How does a small helical protein hold on to a surface where oily side chains lie among polar and charged ones? That is the problem posed by this site on an anti-sigma factor antagonist from an unclassified bacterium. Covering the oily groups is favorable, but any polar group cut off from water along the way needs a new partner.

Target sequence: MEFKLEERSQGDVVVLDVRGNLDVQSAPTLKVRLDSLVNFGHQKIVLNLSDVGFIDSTGVGSLIYAQKIINPIKGGLRIIGITPRNLNVFSVMNLTDVFSIMKTEEAAVGSFHRDDSTVH

Starting binder, 70 residues: DEEEEELELIRRFRGSEAGKRFMRRNRPRLRYLLENPDDDDEIVEYFKEAEEELEIEMARAARAAEEAEQ

Computed backbone of the complex, before any changes:
């Protein structure tokens, strides 16, 4: 199974669908895509991890990196779809309080709904 | 299958006293690294160490369960 990233838009929110494992081989690909999104001015990013089977230490590092490069004042990072296995690993490693983990794409996109989502 | 077996081991460890001590021991380390975010390599190394510690503690728990069964 090849590592794959697919972008979708929900208004001014980018949803990035991640498929495969997040590890030493795939983390650079994720980092490059996130750098591109931020460089193009995207500030509201949702990572969908529902098709991510395995996340190792390098993969966690890429998620911390994502958290750092996305300006939390203008938007931020949201995580959805994390598998029960990965969520329990996150809990054991004290990561559940570090990331904004949400149950649904609707909740994640909605968490960015402040007055700025109604520019028009 | 293998993924479900791993999940059950992680859940068991998380709820155990050993798992709670592991989480409590490591929380201050993580907080310090996140408050001093200049070194991405140090954060990756922390999680690599935490992964190794987790594997050791899960193996210890599995051995203890086998011995109690005997």
């Amino acid at each position: 199974m090849e590592f794959k990233l697919e972008e979708r838009s929900q208004g001014d929110v980018v949803v990035l669908d991640v498929r495969g494992n997040l590890d030493v081989q795939s983390a650079p690909t994720l980092k490059v895509r996130l750098d591109s999104l931020v460089n193009f001015g995207h500030q509201k990013i949702v990572l969908n991890l529902s098709d991510v089977g395995f996340i190792d230490s390098t993969g966690v590092g890429s998620l911390i990196y994502a958290q750092k490069i996305i300006n939390p004042i203008k938007g931020g990072l949201r995580i959805i779809g994390i598998t029960p296995r990965n969520l329990n690993v996150f809990s054991v490693m004290n990561l559940t309080d570090v990331f904004s983990i949400m149950k649904t794409e609707e909740a994640a996109v909605g968490s960015f709904h402040r007055d700025d989502s109604t520019v028009h | 299958d293998e993924e479900e077996e791993e999940l059950e081991l992680i859940r068991r460890f998380r709820g155990s006293e050993a798992g709670k001590r592991f989480m409590r021991r490591n929380r201050p380390r993580l907080r310090y690294l996140l408050e001093n975010p200049d070194d991405d390599d140090e954060i990756v190394e922390y999680f690599k160490e935490a992964e190794e510690e987790l594997e050791i503690e899960m193996a210890r728990a599995a051995r203890a369960a086998e011995e109690a069964e005997q």

The site includes the target's hydrophobic V60, I64, V89, V92 and M93, its polar S57, N88, S91 and N94, and its charged D56, K68 and R85. Three binder helices meet it. Each candidate carries substitutions chosen by a script and is compared with the parent, the best design so far. All structures here are computer models, and the effects on binding are predicted from them, not measured.

Problem: What happens when the binder's first helix receives E3N and R11Y?

Solution: The result is a predicted loss, so the parent stays. Binder E3 has no steady contact in the parent, and R11 only grazes the target's P84 and N88. The candidate cannot be placed reliably on the target, and those sparse contacts do not explain why.

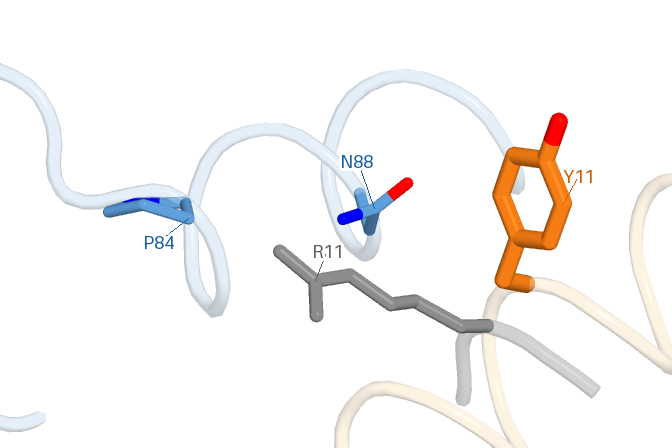
Binder R11Y beside target P84 and N88, with the old side chain gray, the new one orange and target residues blue. In every panel, a dashed line is a polar contact in that particular model; the discussion ignores those that don't recur across predictions.

Problem: How does E51P, in the third helix, fare?

Solution: It brings a large predicted loss and is dropped. Binder E51 rests against target D56 and S57 and hydrogen-bonds to the S57 backbone. With proline, no dependable binding arrangement emerges. Proline cannot make that side-chain bond, and its lack of a backbone NH may also disturb the helix.

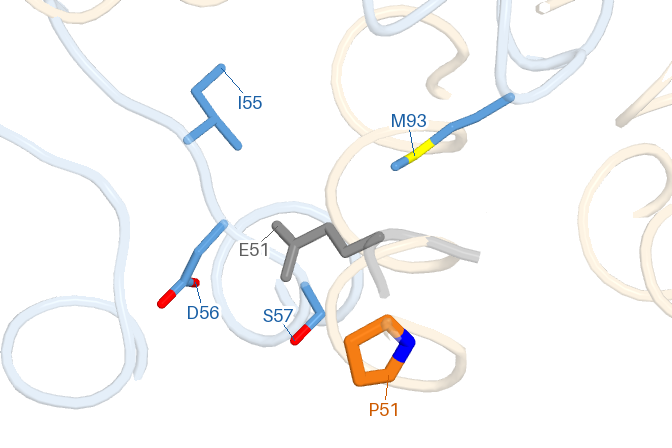
Binder E51P, overlaid on the parent's pose, near target D56, S57 and M93.

Problem: What does F47L do in the same helix?

Solution: A large predicted gain makes this candidate the parent. Binder F47 touches target S57, V60, M93 and L95. Leucine keeps only S57 and V60, while binder F22 now reaches target M93. The smaller side chain may let the surrounding helices settle better, even though it touches less itself.

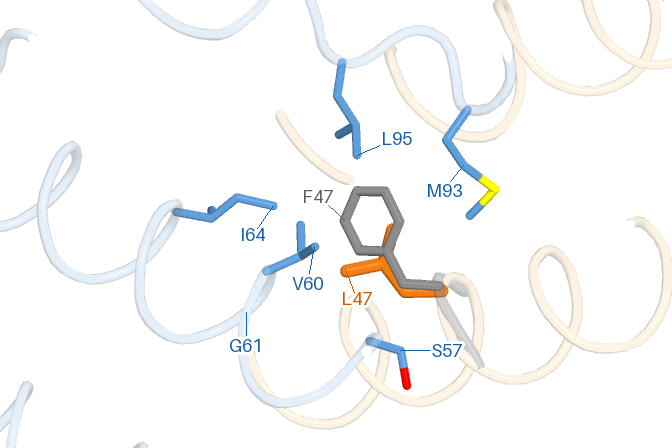
Binder F47L among target S57, V60, M93 and L95.

Problem: Farther along the third helix, what follows from L54D?

Solution: The predicted loss is large, and leucine stays. In the parent, L54 lies against target V92 and M93, whereas the candidate has no trustworthy placement. A likely reason is the cost of stripping water from a charged aspartate beside hydrophobic groups.

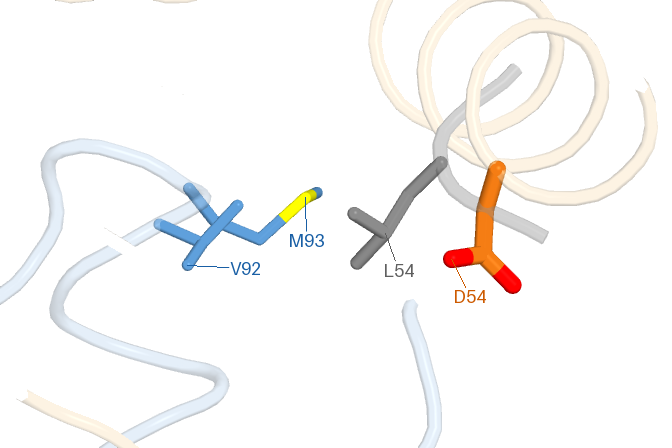
Binder L54D, overlaid on the parent's pose, with target V92 and M93.

Problem: Suppose R14F in the first helix accompanies R27S in the second. What is the effect?

Solution: The pair is set aside with a large predicted loss. Binder R14 hydrogen-bonds to target N88 and leans on V92, while binder R27 hydrogen-bonds to target N94 and forms a salt bridge with D97. The candidate's position is uncertain. Neither replacement has arginine's long, charged arm, but their separate effects are unknown.

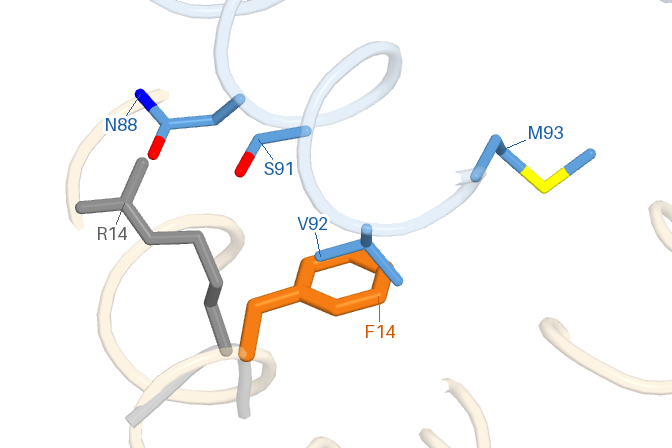
Binder R14F, overlaid on the parent's pose, near target N88, S91 and V92.

Problem: R14K and, in the third helix, K48R both preserve charge. How do they compare with the parent?

Solution: Together they give a large predicted loss and are discarded. Binder K14 keeps the contacts with target N88 and V92 and adds a hydrogen bond to S91. However, binder R48 only brushes target S57, where K48 sits snugly, and binder F22 and A50 lose target M93. The lost packing may outweigh the new bond, though neither substitution can be singled out.

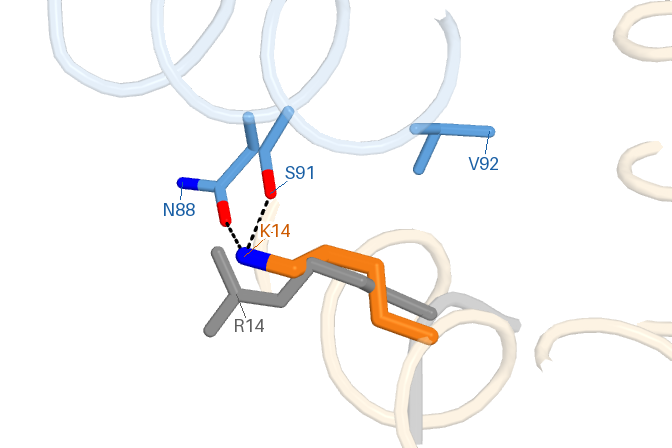
Binder R14K with target N88, S91 and V92.

Problem: What comes of L30P in the second helix?

Solution: A large loss is predicted, leaving the parent in place. Binder L30 lies against target N94, and the proline candidate finds no convincing fit. Losing leucine's packing, distorting the helix, or both could be responsible.

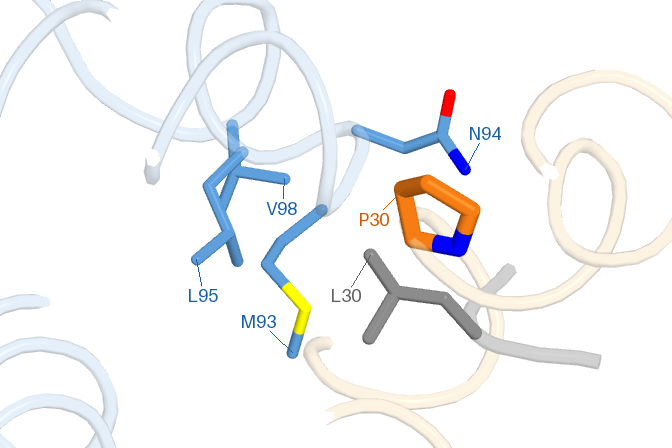
Binder L30P, overlaid on the parent's pose, near target N94, L95 and V98.

Problem: How does the binder respond to M23T in the second helix with E51Q in the third?

Solution: It suffers a large predicted loss, and neither is kept. Binder M23 touches target V92 and makes a backbone hydrogen bond to N94; threonine merely rests against N94. Binder Q51 gives up glutamate's hydrogen bonds to target S57. The whole binder shifts, finding new contacts with target Y65, K68 and M93 while its R14 and F22 leave target V92. Either substitution might loosen the original arrangement.

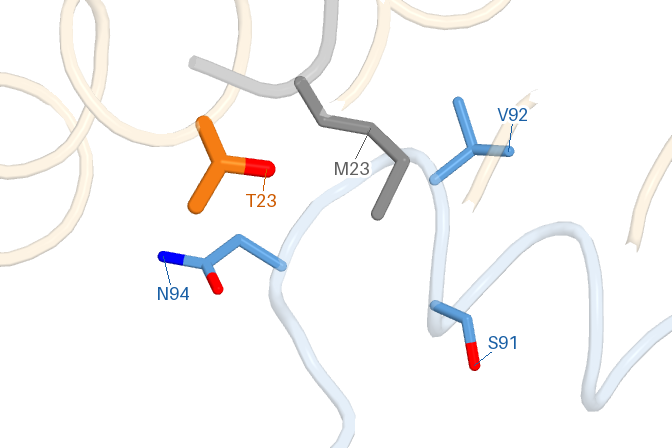
Binder M23T with target S91, V92 and N94.

Problem: Back in the second helix, what does L30E do?

Solution: It is rejected with a large predicted loss. Leucine's contact with target N94 gives way to a complex that cannot be modelled with confidence. Glutamate suits helices, so this result and L30P together suggest that the position needs a nonpolar side chain, even beside a polar target residue.

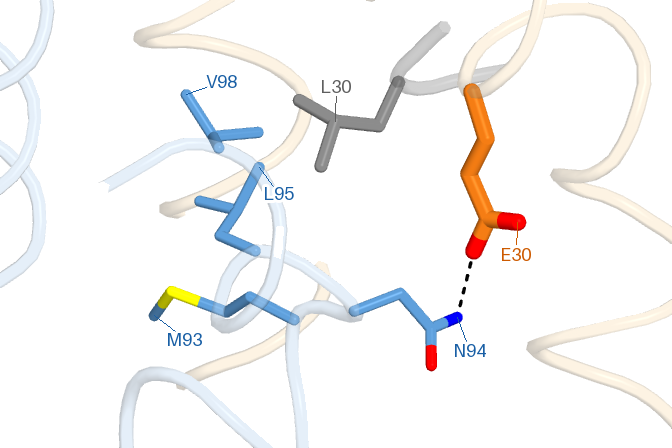
Binder L30E near target M93, N94, L95 and V98.

Problem: What is the effect of M23K alone?

Solution: This is a predicted gain, and K23 joins the parent. Lysine retains the backbone hydrogen bond to target N94 and trades contact with V92 for a hydrogen bond to the S91 backbone. Binder F22 and A50 lose target M93, and binder L54 loses target V92. The new bond plausibly compensates, since lysine offers a far-reaching donor that methionine and threonine lack.

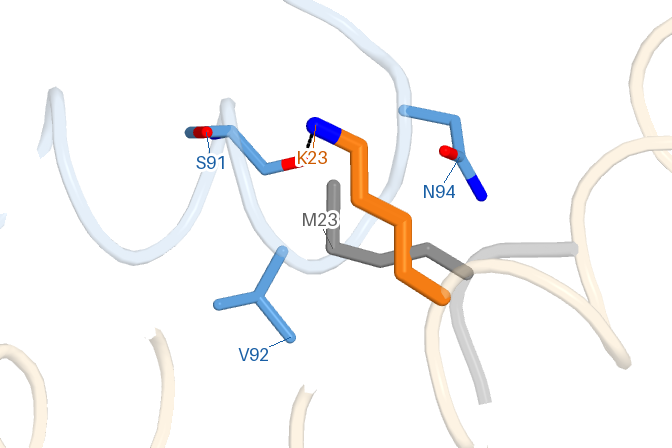
Binder M23K with target S91, V92 and N94.

Problem: Where does L7A, in the first helix, leave the design?

Solution: The candidate shows a predicted loss, so L7 remains. Leucine covers target P84 and R85, but alanine reaches only R85. New contacts elsewhere, with target R85, S91 and V92, apparently do not make up for uncovering the proline ring.

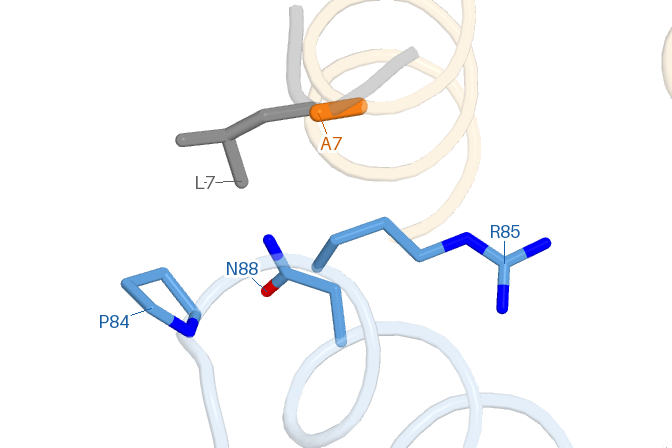
Binder L7A beside target P84, R85 and N88.

Problem: What happens when R14N and L54A arrive together?

Solution: They cause a large predicted loss and go no further. Binder N14 loses arginine's hydrogen bond to target N88 and scarcely reaches V92, while binder A54 loses leucine's contact with target M93. The binder moves, gaining contacts around target I64, Y65 and K68 as its first helix gives up contacts with target R85, V89 and V92. Shorter reach at either position could be the cause.

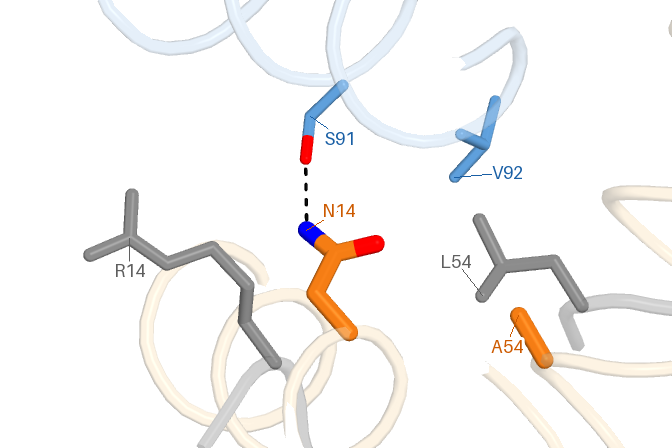
Binder R14N and L54A near target S91 and V92, with the parent overlaid on the candidate's pose.

Problem: How do R27Q in the second helix and L47I in the third perform?

Solution: The parent stands, as the pair yields a large predicted loss. Binder Q27 lacks arginine's contact with target N94, and binder I47 touches target S57 and M93 instead of S57 and V60. The binder repositions, pulling its L7 away from target P84 and R85. Isoleucine's branching near the backbone may fit poorly, but the lost arginine could matter as much.

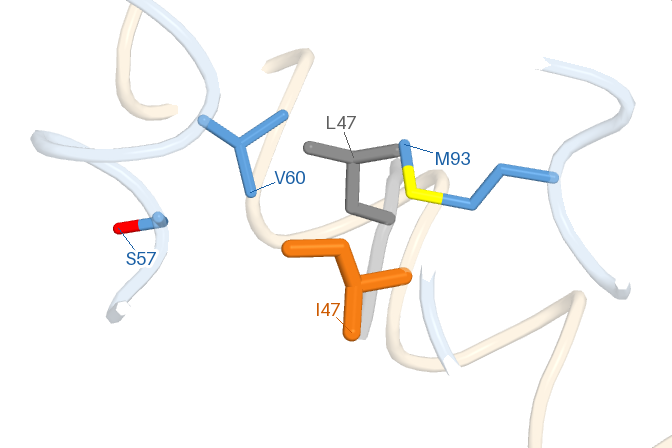
Binder L47I near target S57, V60 and M93, with the parent overlaid on the candidate's pose.

Problem: What if the first helix takes L7R and the second takes L34R?

Solution: The outcome is a large predicted loss, and both leucines stay. Binder L7 covers target P84 and R85, and binder L34 covers target I64 and V98. No reliable complex emerges with the arginines. Repulsion from target R85 and charge on a hydrophobic patch are both plausible causes.

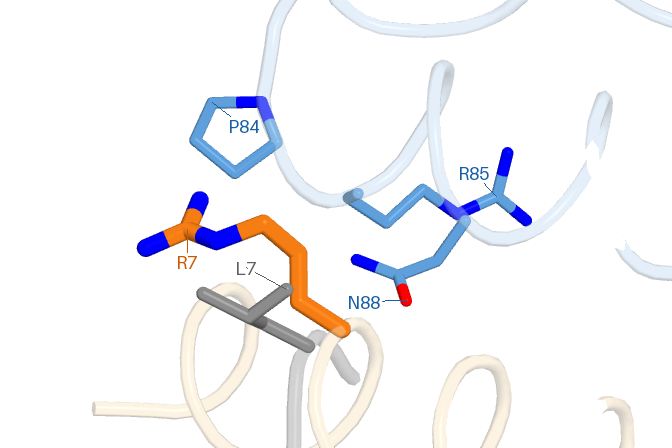
Binder L7R, overlaid on the parent's pose, beside target P84, R85 and N88.

Problem: What results from E6R in the first helix with E51M in the third?

Solution: The pair earns a predicted gain and is carried forward. Binder R6 replaces a salt bridge to target R85 with a close approach of like charges, but binder E3 now pairs with R85. Binder M51 exchanges hydrogen bonds to target S57 for packing across D56, S57 and M93. Binder R14 also gains target S91, while binder K48 loses target S57. Methionine's flexible nonpolar chain may suit this spot, though its contribution is not isolated.

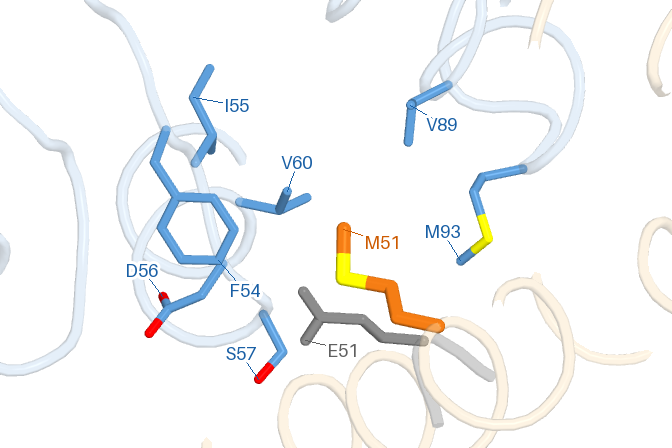
Binder E51M among target D56, S57, V60, V89 and M93.

Problem: What difference do L9A in the first helix and P37A in a loop make?

Solution: A gain is predicted, and both enter the parent. Binder position 9 has no steady target contact before or after, and alanine at 37 removes only a glancing touch on target K68. The contacts do not explain this result.

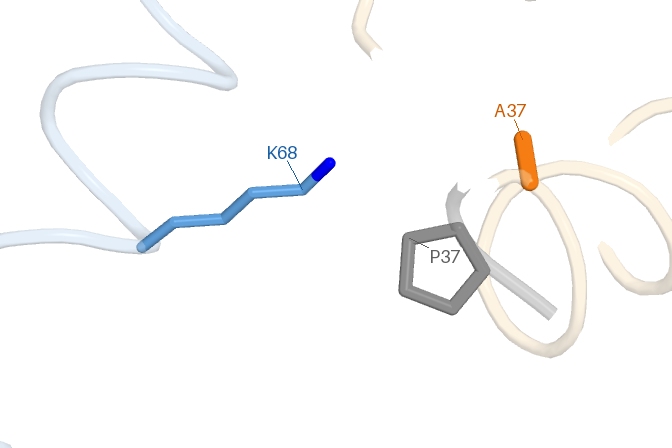
Binder P37A near target K68.

Problem: On this parent, how does L7A fare alongside N26G in the second helix?

Solution: It comes out as a predicted loss, and the pair is dropped. Binder A7 again misses target P84, and binder E3 loses its salt bridge to target R85. Binder position 26 only skims target N94 either way. The earlier result for L7A alone suggests that it contributes, although glycine may also weaken the helix.

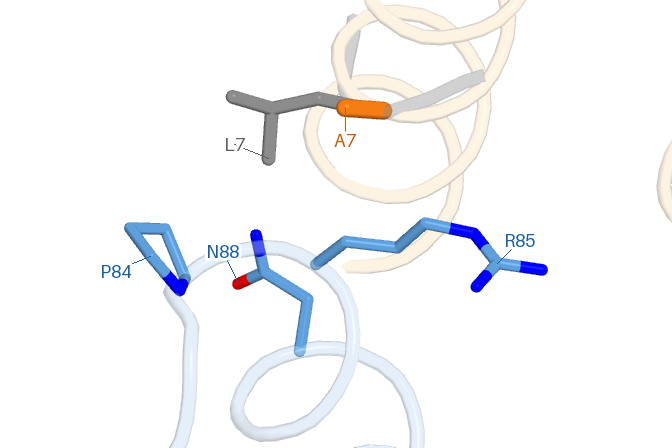
Binder L7A with target P84, R85 and N88.

Problem: What do R6E in the first helix and F22M in the second produce?

Solution: They produce a predicted loss, so the parent is retained. In this comparison, either residue at binder position 6 hardly meets target R85. Binder F22 spans target V92 and M93, whereas methionine reaches only V92. Binder E3 loses target R85 and binder R14 loses target S91, despite new packing on target I64 and V89. The aromatic ring may cover this patch better, but the charge reversal could also matter.

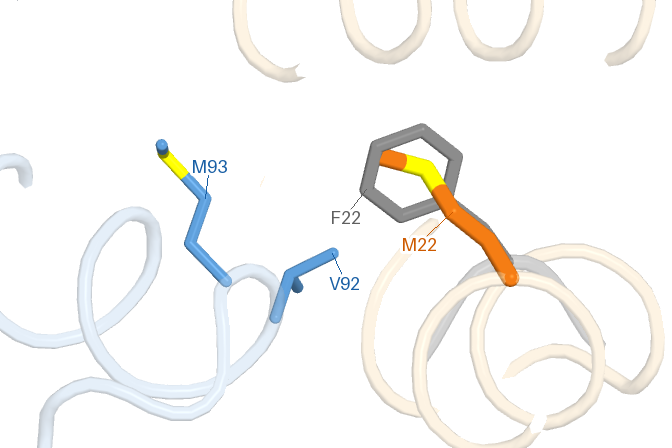
Binder F22M beside target V92 and M93.

The best design overall carries E6R, L9A, M23K, P37A, F47L and E51M. It shows a large predicted gain over the start, and its interface is modelled with confidence.

Final binder sequence: DEEEERLEAIRRFRGSEAGKRFKRRNRPRLRYLLENADDDDEIVEYLKEAMEELEIEMARAARAAEEAEQ

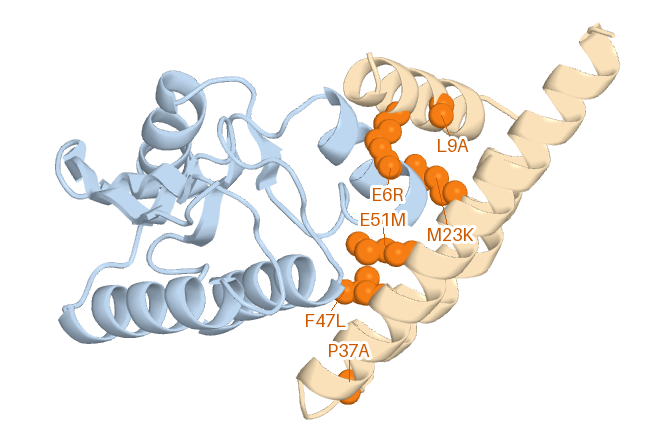
The final complex, with the target pale blue, the binder pale orange and side chains that differ from the start as orange spheres.

The predictions favor a binder that covers the target's hydrophobic groups with nonpolar side chains of suitable size. Binder F13, F22, A50 and M51 gather around target V92 and M93, binder L7 covers target P84, and binder L34 covers target I64 and V98. Single substitutions give the clearest evidence, favoring leucine over phenylalanine at binder position 47 and supporting the leucines at 7, 30 and 54.

For the polar groups, the predictions favor long hydrogen-bond donors: binder R14, K23 and R27 reach target N88, S91 and N94, with only K23 tested alone. Acidic binder residues E3 and D40 pair with target R85 and K68 in the final model. The changes to avoid, by these predictions, are proline at binder positions 30 and 51, acids at 30 and 54, and alanine at 7. Paired substitutions also argue, less directly, against replacing binder R14 or R27 or putting arginine at 7 and 34.